The target is an archaeal Toprim domain-containing protein.

Target sequence: MGDHEKTQNRTKNNRLVADELRQHLHNMGESHILIIVEGFKDKKALANVGIANVFALDRMPLYKVVETVAKKATDCMILTDLDAEGKKLYARLNHDLQRHGVRVDNSFREFLFRHTSLRQIEGLDSYFKKI

Starting minibinder sequence: DIDYSKLTDEQIARIVREFAAALRAHGLSPSPEQLAAVRDELRALRREIREHGPEAALDALSGFYGFLRDEFDISRDVAQDFGRRQDAVAQ

Predicted structure:
């Protein structure tokens, strides 16, 4: 009884997280919100799950990214990786974008951090495919 | 803040010289052929934004910095130094 119920509850909870992930991705694709990622592999992963309005930082200086984004968007998401280096990029971009009047939507980044083990954005399509 | 669609050929030539200076300040020695390729990529960047409008700028710039990474293996520090030098030319 207990072990079976625990297993069924874990499966049910995983399904709820998967449903919420699908809802996040659907909303992001429908809104066409600009999404900033670290590199091409991240951009490809998002394209594979239906999200096309994605910009890869690559080697572009962050101040040029901020200036260019601020001219074209009132809001964006920052999906740099959830590791220590990606958090540093996030903090710099978040601060500078907000100083230029761009709202940063953190809802998906917080969801990934709190409810998934995904820490590298380039793995999102593989993660999504398994659920 | 640079509008790359409005760069003149003279400004592009000055930007190429500033890129060479940024590379040399970081211990790299670009060839004249490599610098000609940078000039051609800046002209392509200008053309892309002229043809498709300002909404193309992010993707076009990403392509340009991707070329610089592939051709010169530039670091973020070199790219930032070059960015500041570009801004000075465009003013």
């Amino acid at each position: 009884m207990g072990d079976h119920e625990k297993t069924q509850n874990r499966t049910k909870n995983n399904r709820l997280v998967a449903d919420e992930l699908r809802q996040h991705l659907h909303n992001m694709g429908e809104s066409h919100i600009l999404i900033i990622v670290e590199g091409f592999k991240d951009k490809k992963a998002l394209a594979n799950v239906g999200i096309a309005n994605v910009f890869a930082l690559d080697r572009m200086p962050l101040y040029k990214v901020v200036e260019t984004v601020a001219k074209k968007a009132t809001d964006c998401m920052i999906l740099t990786d959830l590791d220590a280096e990606g958090k540093k990029l996030y903090a710099r971009l978040n601060h500078d974008l907000q100083r230029h009047g761009v709202r940063v939507d953190n809802s998906f980044r917080e969801f990934l951090f709190r409810h998934t083990s995904l820490r590298q954005i380039e793995g999102l399509d593989s993660y999504f495919k398994k659920i | 803040d640079i509008d790359y669609s409005k760069l003149t050929d003279e400004q592009i030539a000055r930007i190429v010289r500033e890129f060479a200076a940024a590379l040399r300040a970081h211990g790299l020695s670009p060839s004249p052929e490599q610098l000609a390729a940078v000039r051609d990529e800046l002209r392509a960047l200008r053309r892309e934004i002229r043809e498709h409008g300002p909404e193309a700028a992010l993707d076009a710039l990403s392509g340009f910095y991707g070329f610089l990474r592939d051709e010169f293996d530039i670091s973020r520090d070199v790219a930032q130094d070059f960015g500041r030098r570009q801004d000075a030319v465009a003013q």

All structures and binding effects described here are predicted by computation, and none has been measured.

## Step 1: Glu48Ala

Glu48, in the binder's second helix, has no lasting contact with the target. What does Glu48Ala do?

Prediction: Binding is expected to stay about the same. Alanine makes no steady contact either, so the lost charge probably lies too far from the interface to matter. The starting design remains the baseline, the best design so far.

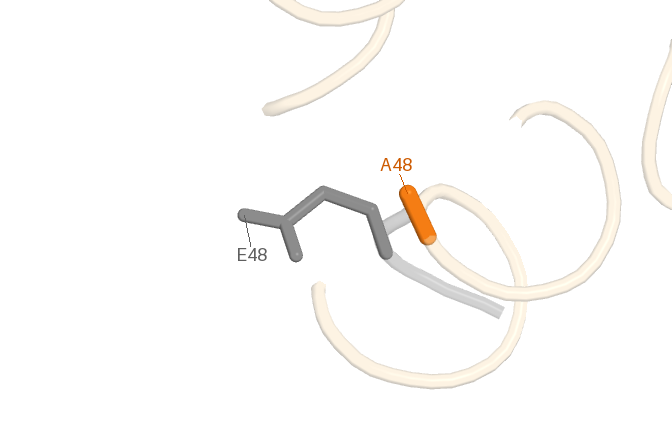
Glu48Ala, with the old side chain in gray and the new one in orange; target residues, blue in close-ups, are too distant to appear here. In every panel, a dashed line is a polar contact in that particular model; the discussion ignores those that don't recur across predictions.

## Step 2: Ala57Asn, Ala79Tyr, Asp87Tyr

The binder's Ala57 has no steady partner, Ala79 rests against target Pro61, and Asp87 hydrogen-bonds to target Tyr63 and forms a salt bridge with Lys64. How do Ala57Asn, Ala79Tyr and Asp87Tyr fare together?

Prediction: They are predicted to weaken binding, and the baseline stands. The variant cannot be placed reliably on the target. Tyrosine may crowd position 79 and cannot keep the salt bridge at 87, but no single replacement can be blamed.

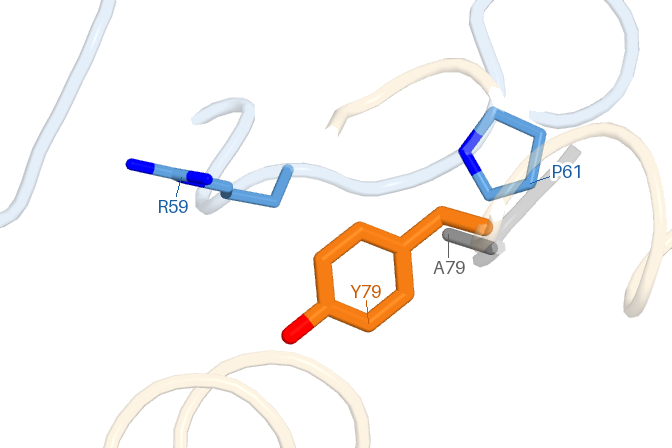
Ala79Tyr beside target Arg59 and Pro61.

## Step 3: Pro54Gln, Ser62Trp, Arg84Ile

Binder Ser62 lies against target Phe55 and hydrogen-bonds to the Ala56 backbone. The backbone of binder Arg84 bonds to target Tyr63, while Pro54 has no regular partner. What follows from Pro54Gln, Ser62Trp and Arg84Ile?

Prediction: Predicted affinity is far lower, and all three are discarded. No dependable binding arrangement emerges. Tryptophan may be too large for the serine's place against the target strand, although its effect cannot be separated from the others.

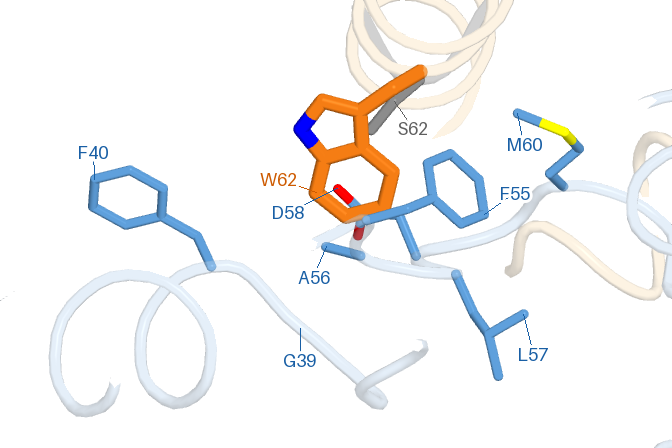
Ser62Trp, overlaid on the earlier design's pose, with target residues including Phe55, Ala56, Asp58 and Met60.

## Step 4: Gln80Glu

Gln80, in binder helix 4, only grazes the target's Pro61, Tyr63 and Arg92. What is the effect of Gln80Glu?

Prediction: The replacement is predicted to strengthen binding and enters the baseline. Glu80 sits against target Pro61 and forms a salt bridge with Arg92. Glutamate is nearly the same shape as glutamine, so the gain probably comes from putting a negative charge within reach of the arginine.

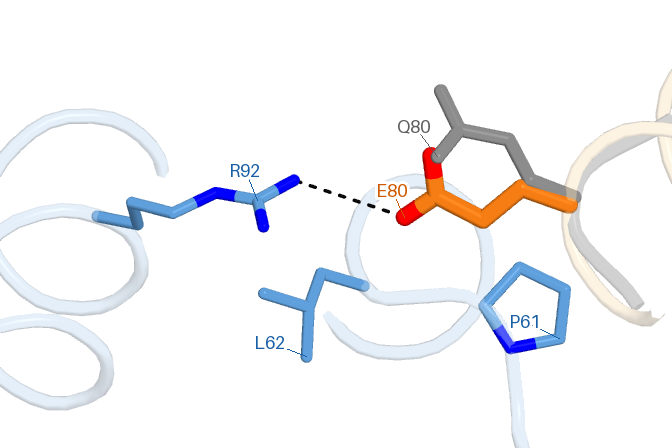
Gln80Glu with target Pro61, Leu62 and Arg92.

## Step 5: Arg69Glu

Arg69, in binder helix 3, forms a salt bridge with target Asp58 and lies against Arg59. What happens when Arg69Glu reverses its charge?

Prediction: Predicted affinity decreases sharply, so Arg69 stays. The variant's position on the target is uncertain. A likely reason for the loss is that glutamate turns an attraction to target Asp58 into a repulsion, which the neighboring positive Arg59 does not offset.

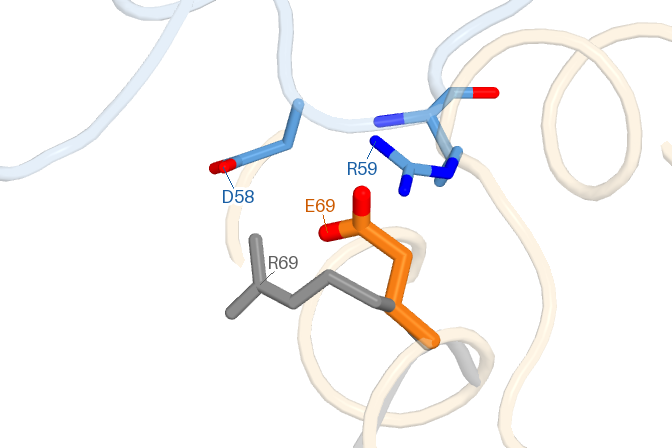
Arg69Glu, overlaid on the earlier design's pose, near target Asp58 and Arg59.

## Step 6: Arg76Tyr

From binder helix 4, Arg76 hydrogen-bonds to the target backbone at Asp58 and Met60. How does Arg76Tyr compare?

Prediction: Predicted affinity is higher, and Tyr76 is carried forward. It nestles against target Arg59, Leu62 and Leu89, suggesting that a ring covering this largely nonpolar patch is worth more than the arginine's hydrogen bonds.

Contacts also shift elsewhere. Binder Asp59 gains a salt bridge to target Lys43, and Ser62 a hydrogen bond to target Asp58. Binder Tyr4, Leu58 and Ala79 lose contacts with target Lys64, Val69 and Arg59, respectively.

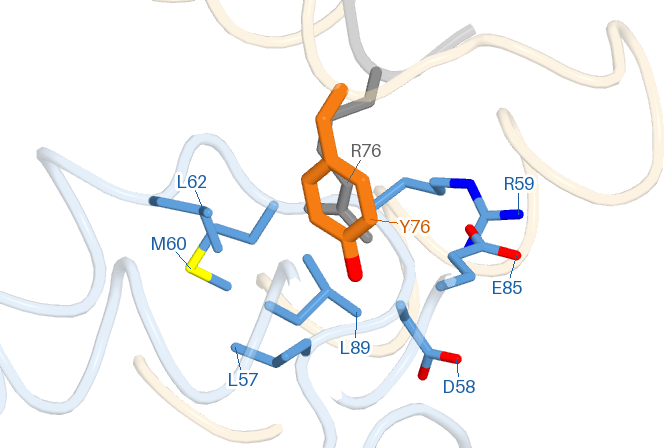
Arg76Tyr among target residues including Asp58, Arg59, Met60, Leu62 and Leu89.

## Step 7: Ala79Ser

One turn along the same helix, Ala79 touches target Pro61. What comes of adding a hydroxyl through Ala79Ser?

Prediction: This is expected to help binding, and Ser79 joins the baseline. It keeps the Pro61 contact and hydrogen-bonds to the backbone of target Arg59, whose side chain gains a salt bridge with binder Asp73. Serine seems small enough to fit beside the target loop while giving its backbone a polar partner.

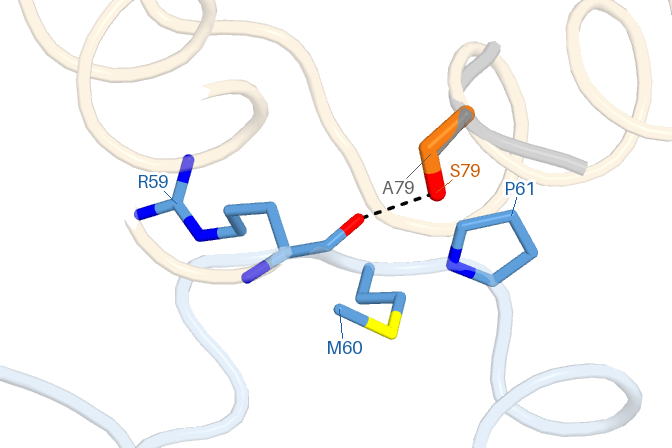
Ala79Ser next to target Arg59, Met60 and Pro61.

## Step 8: Arg14Glu

Arg14, in binder helix 1, does not consistently touch the target. Does Arg14Glu make a difference?

Prediction: Predicted affinity is essentially unchanged, and the baseline keeps arginine. Glu14 finds no partner either, which suggests that charge at this distant position has little bearing on the interface.

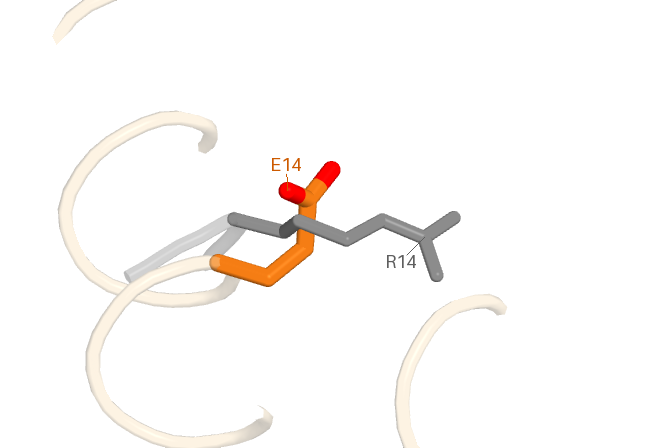
Arg14Glu, with no target residue near enough to show.

## Step 9: Pro54Glu

Pro54 sits in binder helix 3 without a stable target contact. What does Pro54Glu bring?

Prediction: It is expected neither to help nor to hurt, and is not adopted. Glu54 does form a salt bridge with target Lys71, so the contacts alone do not explain the result. An exposed ion pair may barely repay the cost of shedding water and restraining flexible side chains.

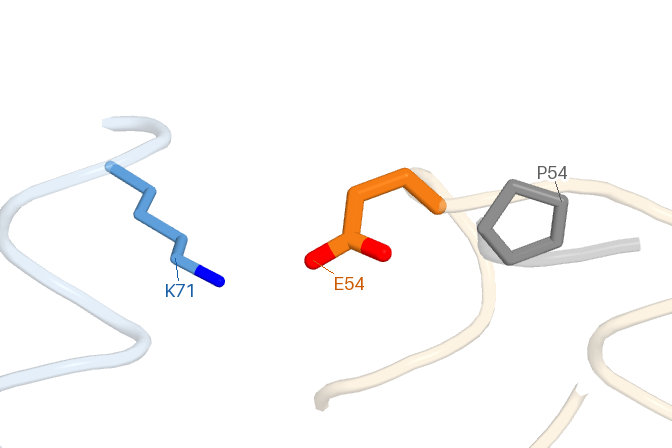
Pro54Glu with target Lys71.

## Step 10: Gly83Ser

Gly83, in binder helix 4, hydrogen-bonds through its backbone to target Tyr63. How does the design respond to Gly83Ser?

Prediction: The replacement is expected to hurt binding, so glycine remains. Ser83 touches target Pro61 and Tyr63 and hydrogen-bonds to Tyr63 and Lys64. These added contacts do not account for the loss. Possibly the helix approaches so closely here that even a small side chain strains the fit.

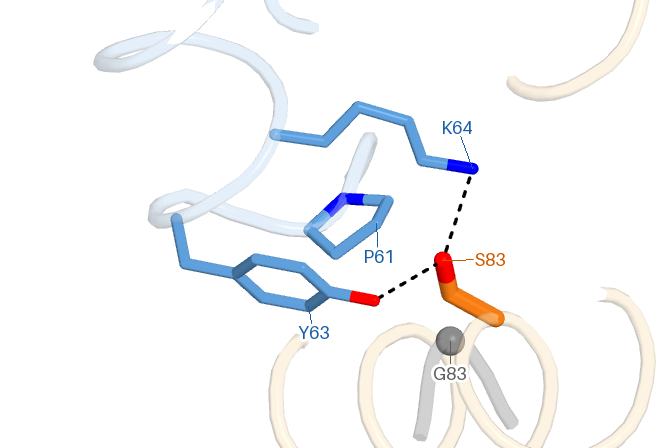
Gly83Ser alongside target Pro61, Tyr63 and Lys64.

## Step 11: Tyr76Ile

The binder's Tyr76 lies against target Arg59, Leu62 and Leu89. What happens with Tyr76Ile, which substitutes a branched nonpolar side chain?

Prediction: Binding is predicted to weaken greatly, and the baseline retains tyrosine. Of those partners, Ile76 keeps only Arg59. Among other shifts, binder Glu80 and Arg84 stop packing against target Tyr63, while binder Leu61 meets target Lys64. Isoleucine is probably too short to reach the leucines, however well its chemistry suits them.

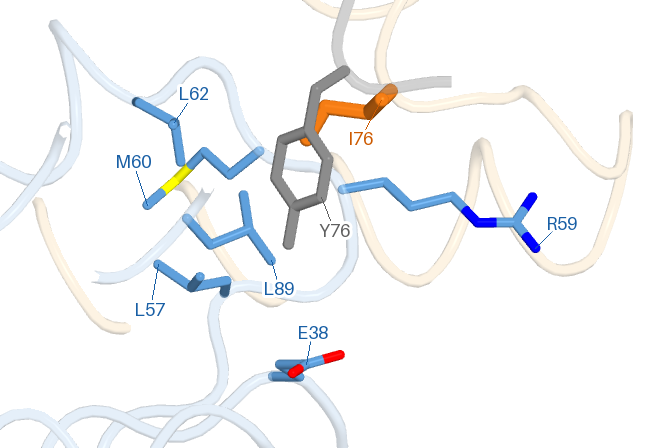
Tyr76Ile with target residues including Arg59, Leu62 and Leu89.

## Step 12: Tyr76Met

What if Tyr76Met instead puts a long, flexible side chain where the ring meets target Arg59, Leu62 and Leu89?

Prediction: Predicted affinity is again much lower, and Tyr76 stays. Met76 reaches Arg59 and Leu62 but misses Leu89. Binder Asp73 also loses its salt bridge to target Arg59, and Glu80 trades contact with target Tyr63 for Pro61. Of the residues tried at 76, only tyrosine spans both leucines, so its broad, rigid ring is the likely advantage.

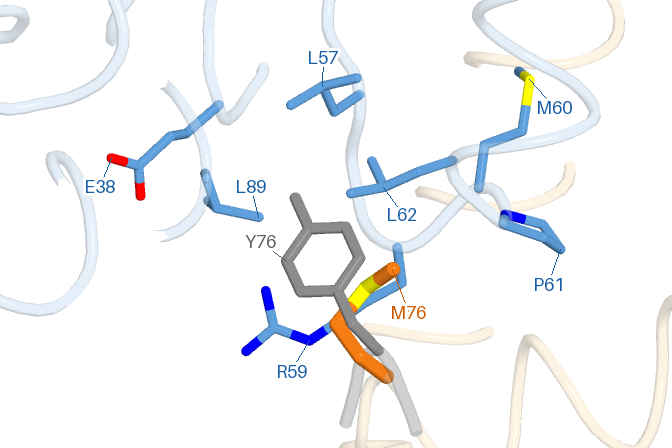
Tyr76Met with target residues including Arg59, Pro61, Leu62 and Leu89.

## Step 13: Tyr65Lys

Tyr65, in binder helix 3, lies along the target loop at Arg59, Met60 and Pro61. What is the result of Tyr65Lys?

Prediction: This is expected to hurt binding severely and is set aside. The variant has no well-defined placement on the target. Lysine probably cannot replace the ring's flat surface against Met60 and Pro61, and it may also repel Arg59.

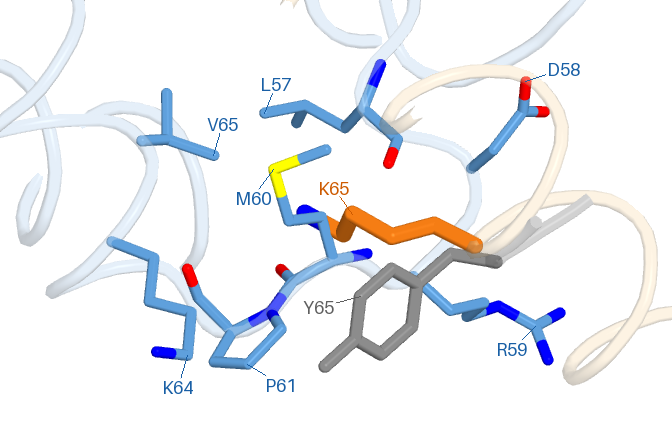
Tyr65Lys, overlaid on the earlier design's pose, with target residues including Arg59, Met60, Pro61 and Lys64.

## Step 14: Leu58Asn

Leu58, also in binder helix 3, contacts target Phe55 and Thr68. How does the polar replacement Leu58Asn fare?

Prediction: Predicted affinity holds about level, and the baseline keeps leucine. Asn58 still touches Phe55 but no longer Thr68. This position seems to depend less on nonpolar packing than its contacts would suggest.

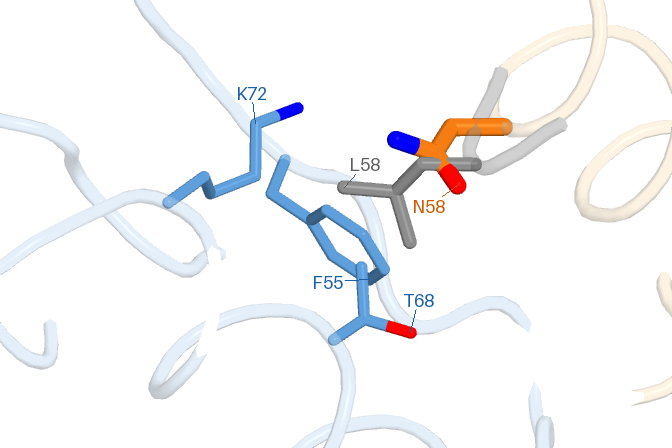
Leu58Asn near target Phe55, Thr68 and Lys72.

## Step 15: Glu80Met

In the current baseline, binder Glu80 leans on target Tyr63 and pairs with Arg92. What does Glu80Met do?

Prediction: Predicted affinity decreases, so glutamate is retained. Met80 keeps the Tyr63 contact but cannot form the salt bridge, and binder Arg84 no longer packs against that tyrosine. Since glutamate does better than both glutamine and methionine, its negative charge probably matters here.

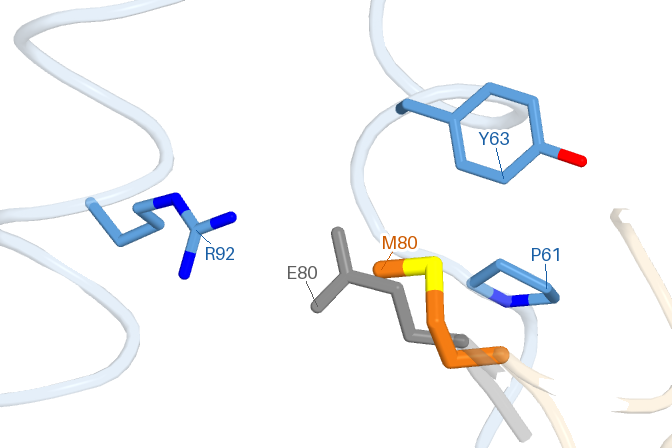
Glu80Met beside target Pro61, Tyr63 and Arg92.

## Step 16: Ala13Asp, Ala57Glu, Asp70Ala

Ala13 in binder helix 1, and Ala57 and Asp70 in helix 3, all lack steady target contacts. What is the combined effect of Ala13Asp, Ala57Glu and Asp70Ala?

Prediction: Predicted affinity increases, and all three enter the baseline. Glu57 rests on target Thr68 and forms a salt bridge with Lys71, while Asp13 and Ala70 find no partners. Binder Leu58 gains contact with target Leu34, and Arg69 presses against target Asp58, close to the like charge of Arg59. Binder Ser62 loses its hydrogen bond to target Asp58, and Glu80 its salt bridge to target Arg92. Glu57 is a plausible contributor, but no variant isolates it.

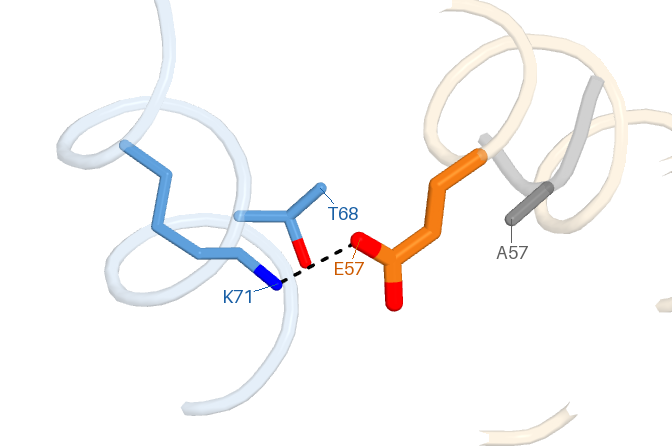
Ala57Glu with target Thr68 and Lys71.

## The final design

The best design overall carries Ala13Asp, Ala57Glu, Asp70Ala, Arg76Tyr, Ala79Ser and Gln80Glu. Its predicted affinity is far higher than that of the start, and its interface is modelled with confidence.

Final sequence: DIDYSKLTDEQIDRIVREFAAALRAHGLSPSPEQLAAVRDELRALRREIREHGPEAELDALSGFYGFLRAEFDISYDVSEDFGRRQDAVAQ

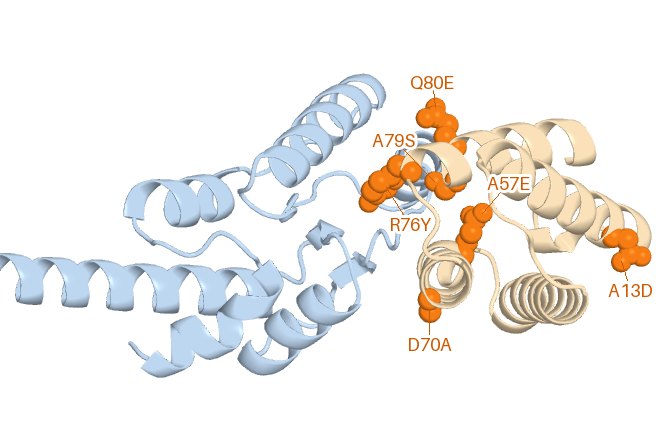
The final complex, with the target in pale blue, the binder in pale orange and side chains that differ from the start as orange spheres.

## What does this target want from a binder?

The predictions favor a binder whose helices 3 and 4 fit closely around the target's stretch from Asp58 to Tyr63. They favor tyrosine at binder position 65, against target Met60 and Pro61, and at 76, reaching target Leu62 and Leu89. Small residues suit the close approaches: serine at 79 for the target's Arg59 backbone, and glycine at 83 beside target Tyr63.

The preferred charges are arginine at 69, facing target Asp58, and glutamate at 80, near target Arg92, although the final model lacks the latter salt bridge. Glutamate at 57, serine at 62 and aspartate at 87 have support only from grouped replacements.

The predictions disfavor a negative charge at 69, lysine at 65, non-aromatic substitutes at 76, neutral residues at 80 and even serine's small bulk at 83. Large rings at 62, 79 and 87 are also suspect, though none was tried alone.